# Reshaping a minibinder for a ChsH2 OB-fold domain

The starting design is an 83-residue minibinder that meets its target with a helix and a strand. The target is a ChsH2 C-terminal OB-fold domain-containing protein from Betaproteobacteria. Every structure and every change in binding described here is computed, not measured.

Target sequence: MYVAPYPLWSPEPDAGLLASRAADTGELIFPAFPDASPLAARHAPVALPSIGEVYSFTVIHPTAKSGLAPYALGYVDLPGPVRIFGRLQGKARPAIGERYRAVPDEQFGYVFEAVEGASA

Starting binder: SSSAIALLIEQILSLIAILRAERRKNGMPEEEFTERLEKLKKKGMKKARELGISDEEFEKIFSELLEEPGDYQVEYEAPEALQ

Modelled complex:
């Protein structure tokens, strides 16, 4: 697993993906800047809320000879706002506006899992 | 093979697949297709540098993704953009 100077995840009890917030504009940037970046001095780390809404998605259907099942990739809008790309798991097919939760993943660092049954 | 590199590769693959699907559906001119690919490559290269990937190494990765058959079936949905 690749590990940046800051982890992708906040270490707090309410862990979330880690972004950098610009001191002057309040704009959020994901992933967070490493400490060595010249921009780090003008930004503060912020743990993002973990639940967002699907903005867009692509379902990839691998060739039949691969034997692999279809999988979904897409962008999720987390409050902030910030739009984050990742795998969308937990449902066969996502829908725009559907709620997904960022969760840790050993291969990708994070994925988004469907929040079924959750109210908007 | 870090998590961040794997995600970048999947992001680029997804965007190339979408661009190809749009070209097939709308008959995008070759010049526009090439321009949009170059913009995607430049954005990807900037992200790759943050991950420690050299420009040369990234160009090889990008070229390999373009050489993969563009006949993956994709289902793509996004909010409609106004013309």

The binder's first helix lies across an aromatic surface, with S3, A6, L7 and E10 gathered around target F108. Binder E10 forms a salt bridge with target R87, Q11 hydrogen-bonds to target Y75, and both Q11 and S14 rest against target F85.

The binder's strand runs alongside a target strand, with Q73, E75 and E77 making backbone hydrogen bonds to target H61, V59 and F57, respectively. Binder E75 and E77 also form salt bridges with target R93, and P79, just beyond the strand, leans on target Y55.

All replacements are in the binder. Each mutant is built from and compared with the best design so far, called the reference.

## 1. A6→L + E10→D + Q11→E

When you put A6→L + E10→D + Q11→E into the binder, predicted affinity for the target rises. In the first helix, L6 keeps the contact with target F108 and extends to Q107. The shorter D10 preserves the salt bridge with target R87 while trading F108 for L73 and F85. E11 retains the hydrogen bond to target Y75 and now also lies against that residue.

Closer packing with the polar links preserved may explain the gain, though no single replacement can be credited. This mutant becomes the reference.

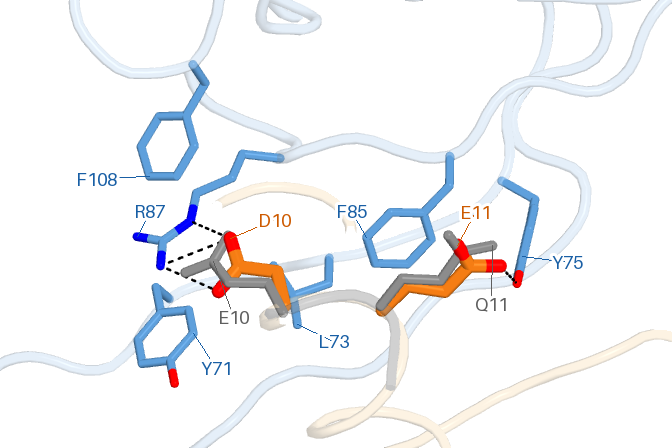
E10→D and Q11→E, with old side chains in gray, new ones in orange and target residues, including Y75, F85 and R87, in blue. The close-ups each come from a single predicted structure, whose polar contacts are dashed; the discussion ignores those that don't recur across predictions.

## 2. L7→F

Owing to L7→F, the modelled complex weakens. Binder L7 sits against target F108 and Y110, whereas phenylalanine keeps Y110 but exchanges F108 for L8. Binder S3, D10 and Y76 also lose contacts, although S14 gains a hydrogen bond to target T58. The rigid ring probably fits less well than leucine and disturbs the seating of the helix. L7 stays.

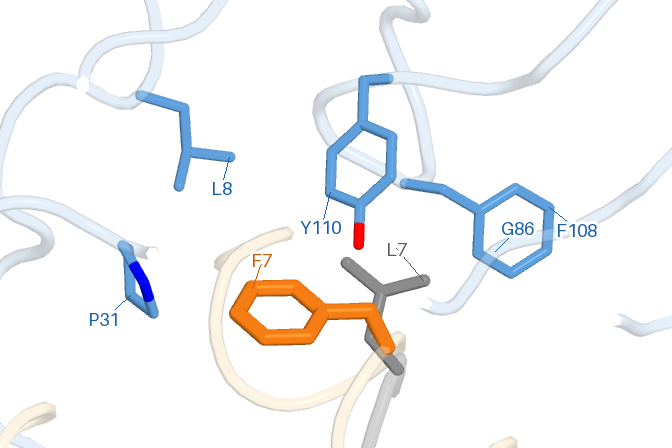
L7→F beside target L8, F108 and Y110.

## 3. E11→A + E75→Q + E77→K

E11→A + E75→Q + E77→K yields a binder predicted to grip the target far less firmly than the reference. The mutant cannot be placed reliably, so only the old contacts offer clues. Alanine cannot make the side-chain hydrogen bond to target Y75, and the strand loses the acids that pair with target R93. Lysine may even repel that arginine. The reference is unchanged.

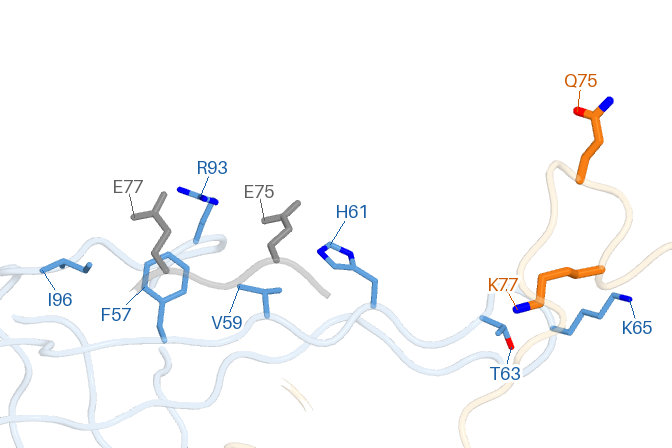
E75→Q and E77→K, overlaid on the earlier design's pose, near target F57, V59, H61 and R93.

## 4. E50→Y

If the binder undergoes E50→Y, its complex with the target is expected to form more readily. E50, in the second helix, has no lasting contact with the target. Tyrosine nestles against target I29, P31 and F33 and hydrogen-bonds to the backbone of P31, while a backbone hydrogen bond links it to target Y6. Binder L51 now meets target P31, and L13 meets target I60.

The gain likely comes from engaging an additional patch with a side chain that can both cover nonpolar surface and donate a hydrogen bond. Y50 is carried forward.

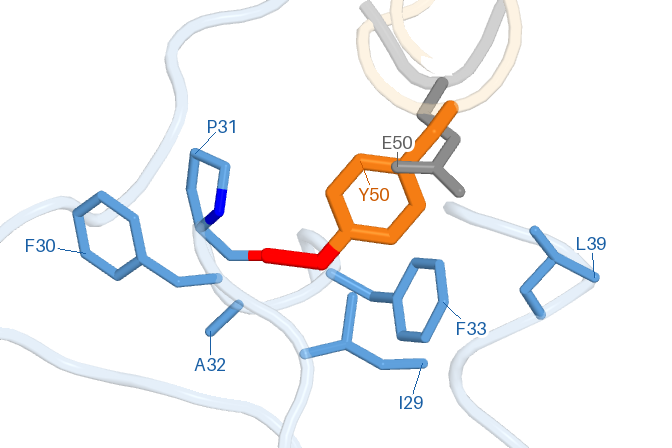
E50→Y near target I29, P31 and F33, with the old binder overlaid on the new pose.

## 5. A78→L

With A78→L in the binder, computed affinity rises. This position lies in the loop after the strand, where alanine and leucine alike only graze target S56 and I96. The contacts do not explain the improvement. L78 joins the reference.

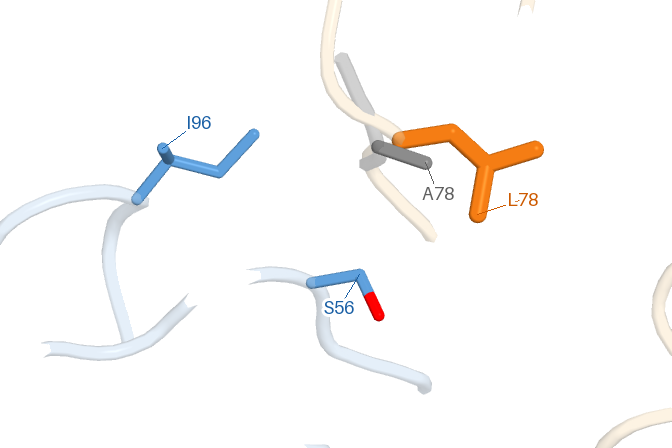
A78→L beside target S56 and I96.

## 6. L51→Y + V74→W + E75→F

Owing to L51→Y + V74→W + E75→F, the predicted complex weakens greatly. In the second helix, Y51 keeps target P31 and adds Y6, but on the strand W74 merely brushes target T58 and V59. F75 gives up the backbone pairing with target V59, the hydrogen bond to H61 and the salt bridge with R93. Binder E77 also loses its backbone bond to target F57.

The strand appears to come partly unzipped, perhaps because the bulky rings fit poorly here. None of these replacements is kept.

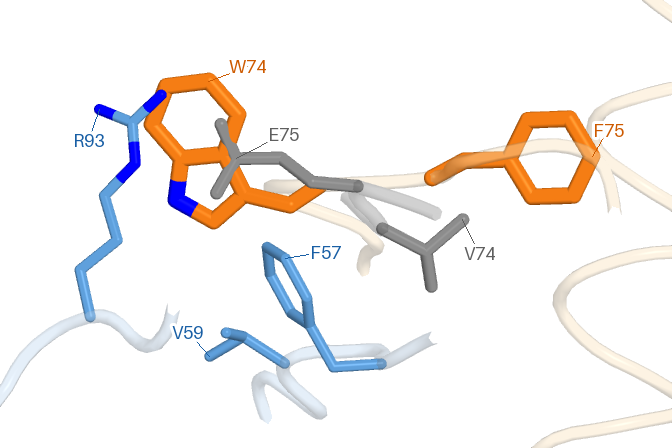
E75→F and V74→W near target F57, V59 and R93, with the old binder overlaid on the new pose.

## 7. D10→N + Y50→Q + E77→Q

D10→N + Y50→Q + E77→Q yields a binder whose computed grip is much looser than that of the reference. N10 keeps its packing but offers target R87 a hydrogen bond in place of a salt bridge. Q77 stays paired with target F57 but has no charge for R93. Q50 lets go of the patch around target P31.

Neutral amides resemble acids in shape, yet cannot supply their attraction to arginine. That loss, the vacated patch or both could be responsible. The reference stands.

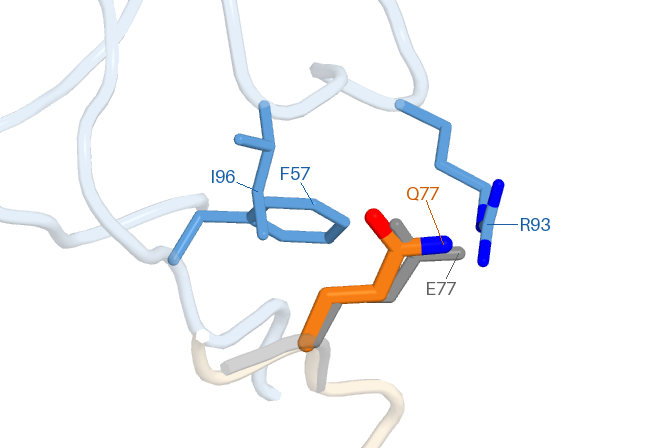
E77→Q among target F57, R93 and I96.

## 8. A4→L + E75→D + A81→E

If the binder undergoes A4→L + E75→D + A81→E, the complex is predicted to form more readily. Neither alanine has a stable target contact. L4, near the start of the first helix, reaches target Y6, L8 and P31, while E81, in the tail, lies against target Y55 and hydrogen-bonds to it. D75 gives up target H61 but keeps the backbone bond to V59 and the salt bridge with R93, against which it now rests.

The interface thus widens around an intact strand pairing, a plausible source of the gain. All three replacements enter the reference.

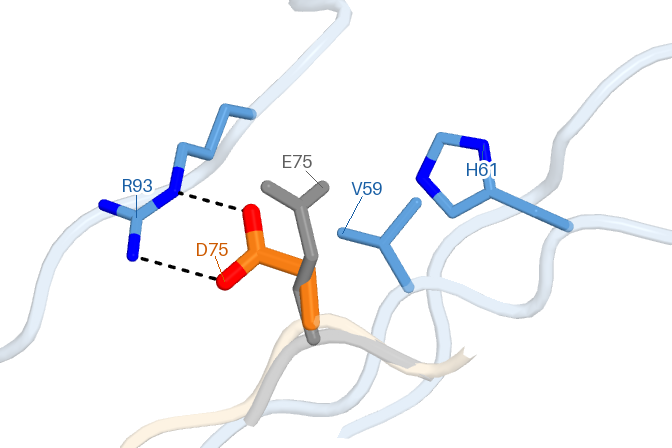
E75→D near target V59, H61 and R93.

## 9. L6→Y + E11→D + L51→F

When you introduce L6→Y + E11→D + L51→F, predicted affinity falls sharply. Binder Y6 touches target Q107 as well as F108, and F51 meets target P31 as leucine does. D11 still hydrogen-bonds to target Y75 but no longer lies against it. Along the first helix, L7, L13 and S14 lose target F108, I60 and F85, respectively, while S3 gains a hydrogen bond to the backbone of target G109.

These scattered losses suggest a shifted helix, although the cause cannot be assigned to one replacement. The mutant is set aside.

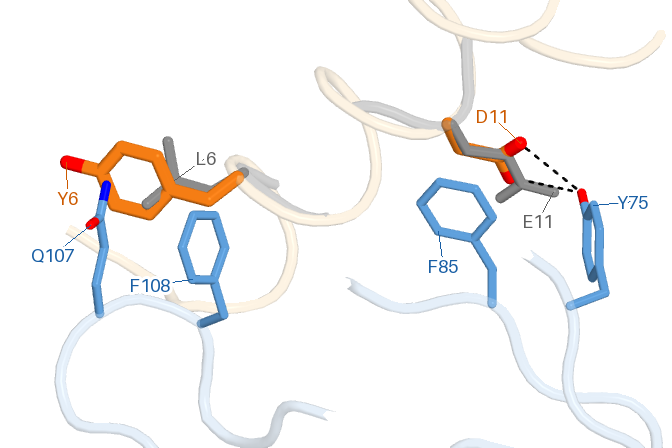
E11→D and L6→Y with target Y75, F85, Q107 and F108.

## 10. Y50→R

After Y50→R, the modelled complex stays about as strong as before. Arginine loses tyrosine's packing against target Y6, I29 and P31. It keeps the contact with target F33, the backbone hydrogen bond with Y6 and the hydrogen bond to the backbone of P31.

An aromatic ring therefore seems dispensable. Tyrosine and arginine are both long hydrogen-bond donors, whereas the shorter glutamate and glutamine fail to engage this patch. The reference retains Y50.

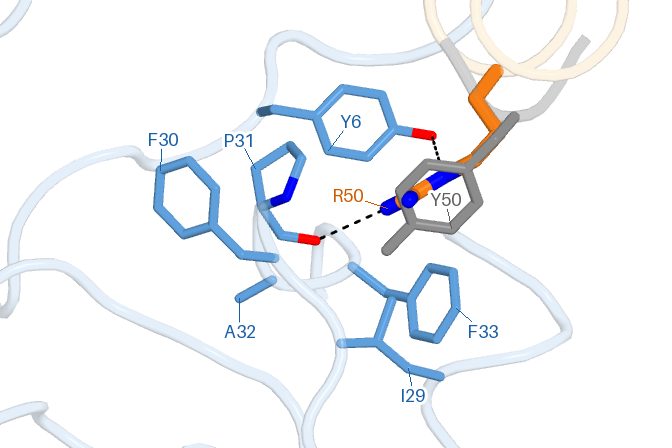
Y50→R beside target Y6, I29, P31 and F33.

## 11. L78→N + P79→R + L82→M

L78→N + P79→R + L82→M yields a binder expected to hold the target less firmly. In the tail, N78 settles against target S56. R79 keeps target Y55 and adds I96, a salt bridge with E53 and a hydrogen bond to the backbone of V54. However, M82 loses leucine's contact with target Y55, and binder S14 leaves target F85.

New contacts do not guarantee a gain. Removing proline may make the tail costlier to order, though this mutant does not isolate that effect. The reference is kept.

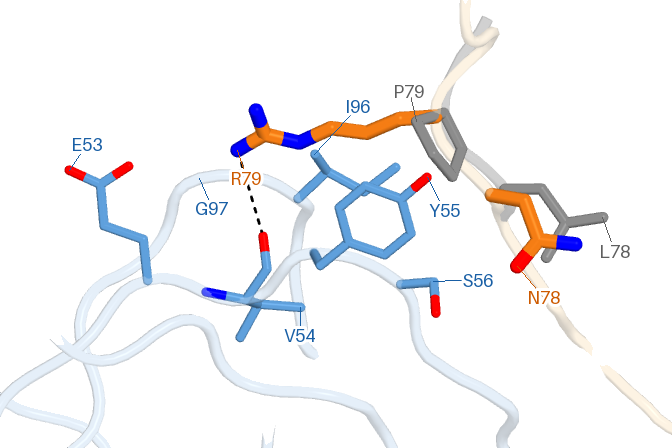
P79→R and L78→N near target E53, V54, Y55, S56 and I96.

## 12. E57→D

If the binder undergoes E57→D, its complex is expected to form about as readily. The position is in the third helix, where neither acid makes a sustained target contact, so a shorter side chain of the same charge presumably matters little. E57 remains.

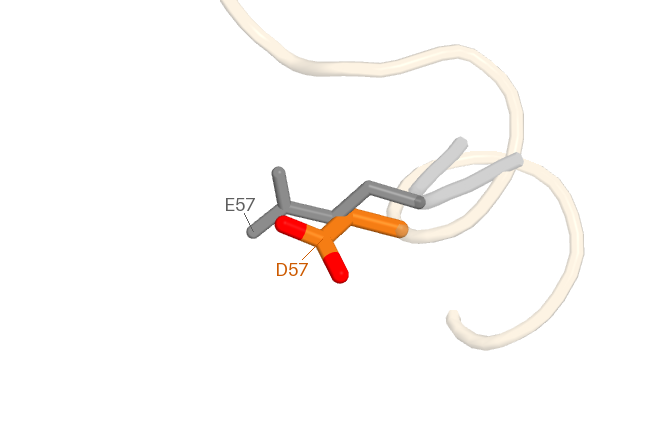
E57→D, with no target residue close enough to be drawn.

## 13. Q73→D

When you put Q73→D into the binder, computed affinity holds roughly steady. Aspartate loses glutamine's packing against target H61 but preserves the backbone hydrogen bond. Binder S14 and Y72 also lose touch with target F85 and P62, respectively. This strand position probably contributes mainly through its backbone. Q73 stays in the reference.

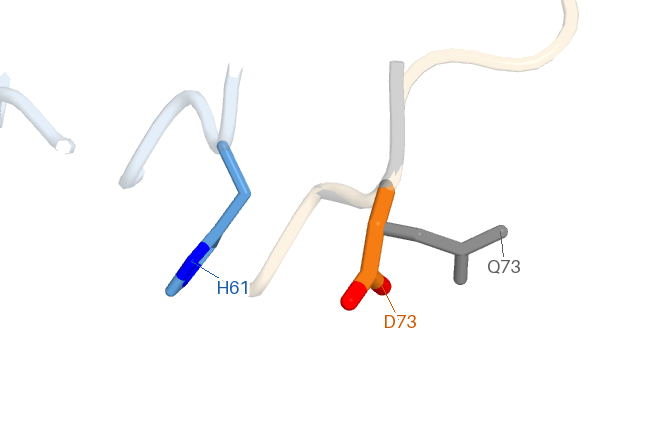
Q73→D beside target H61.

## 14. E80→A

With E80→A, the predicted strength of the complex is essentially unchanged. Neither residue engages the target from this tail position, so its charge appears unimportant, even next to the contacting P79 and E81. The reference keeps E80.

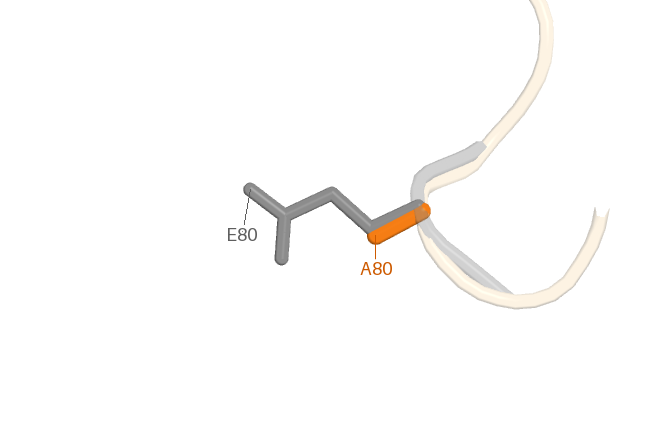
E80→A, with no target residue near enough to be shown.

## 15. E11→R + E77→D + L78→V

E11→R + E77→D + L78→V yields a binder with a far weaker predicted grip. R11 keeps target F85 and the hydrogen bond to Y75, but no longer rests on that tyrosine. V78 touches target S56. D77 remains paired with target F57 yet loses the salt bridge with R93, presumably because it is too short. Binder L13 and S14 also lose packing, and Y50 loses its hydrogen bond to target P31.

The missing salt bridge and the charge reversal in the first helix are both possible causes. The reference does not change.

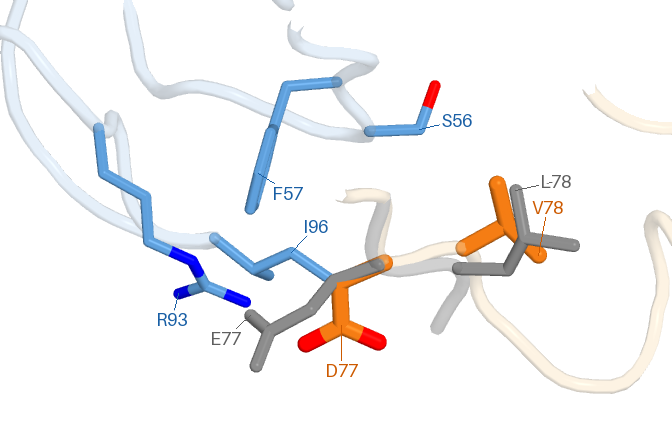
E77→D and L78→V near target S56, F57, R93 and I96.

## 16. E11→Y + V74→T + L78→V

If the binder undergoes E11→Y + V74→T + L78→V, the complex is predicted to form less readily. Y11 keeps target F85 but loses Y75 altogether. T74 only skims the target strand where valine sits against T58, and V78 grazes target S56. Binder L7 leaves target F108 and E81 leaves target Y55. New contacts from binder S3 to target G109 and from L13 to target Y71 apparently do not compensate. These replacements are dropped.

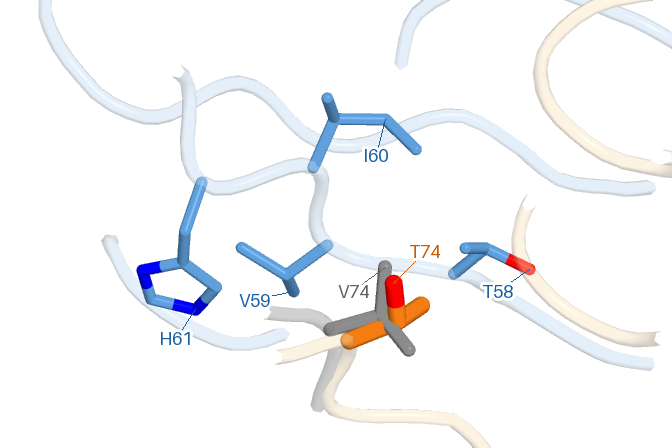
V74→T alongside target T58, V59, I60 and H61.

## The final design and what the target favors

The best design overall is mutant 8, which carries A4→L + A6→L + E10→D + Q11→E + E50→Y + E75→D + A78→L + A81→E. Its interface is modelled with confidence, and it is predicted to bind far better than the starting design.

Final binder: SSSLILLLIDEILSLIAILRAERRKNGMPEEEFTERLEKLKKKGMKKARYLGISDEEFEKIFSELLEEPGDYQVDYELPEELQ

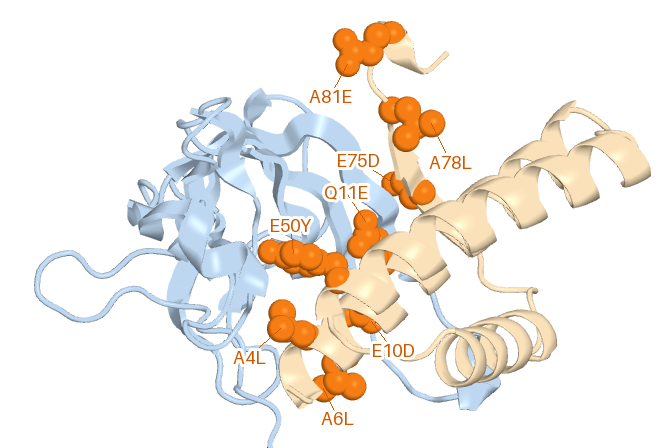
The whole final complex, with the target in pale blue, the binder in pale orange and side chains that differ from the start as orange spheres.

On the first helix, the predictions favor leucines at binder positions 4, 6 and 7, covering the target surface from Y6 and L8 to F108 and Y110. They also favor an acid at 10 for target R87 and glutamate at 11 for target Y75 and F85. Of these choices, only L7 is tested alone, and it outperforms phenylalanine. On the second helix, position 50 appears to need a long donor, tyrosine or arginine, that reaches target F33 and the backbone of P31.

Along the strand, the predictions favor unbroken backbone pairing at binder positions 73, 75 and 77, with valine at 74 and acids facing target R93. Aspartate reaches that arginine from 75, but 77 seems to need glutamate. In the tail, L78 is preferred to alanine for reasons the contacts leave open, while P79, E81 and L82 gather around target Y55. Binder positions 57, 73 and 80 tolerate the replacements tried.

The changes to avoid, on these predictions, are phenylalanine at binder position 7 and, with less certainty because they occur only in combinations, large rings at 74 and 75, replacement of E11, and removal of the charges that meet target R87 and R93.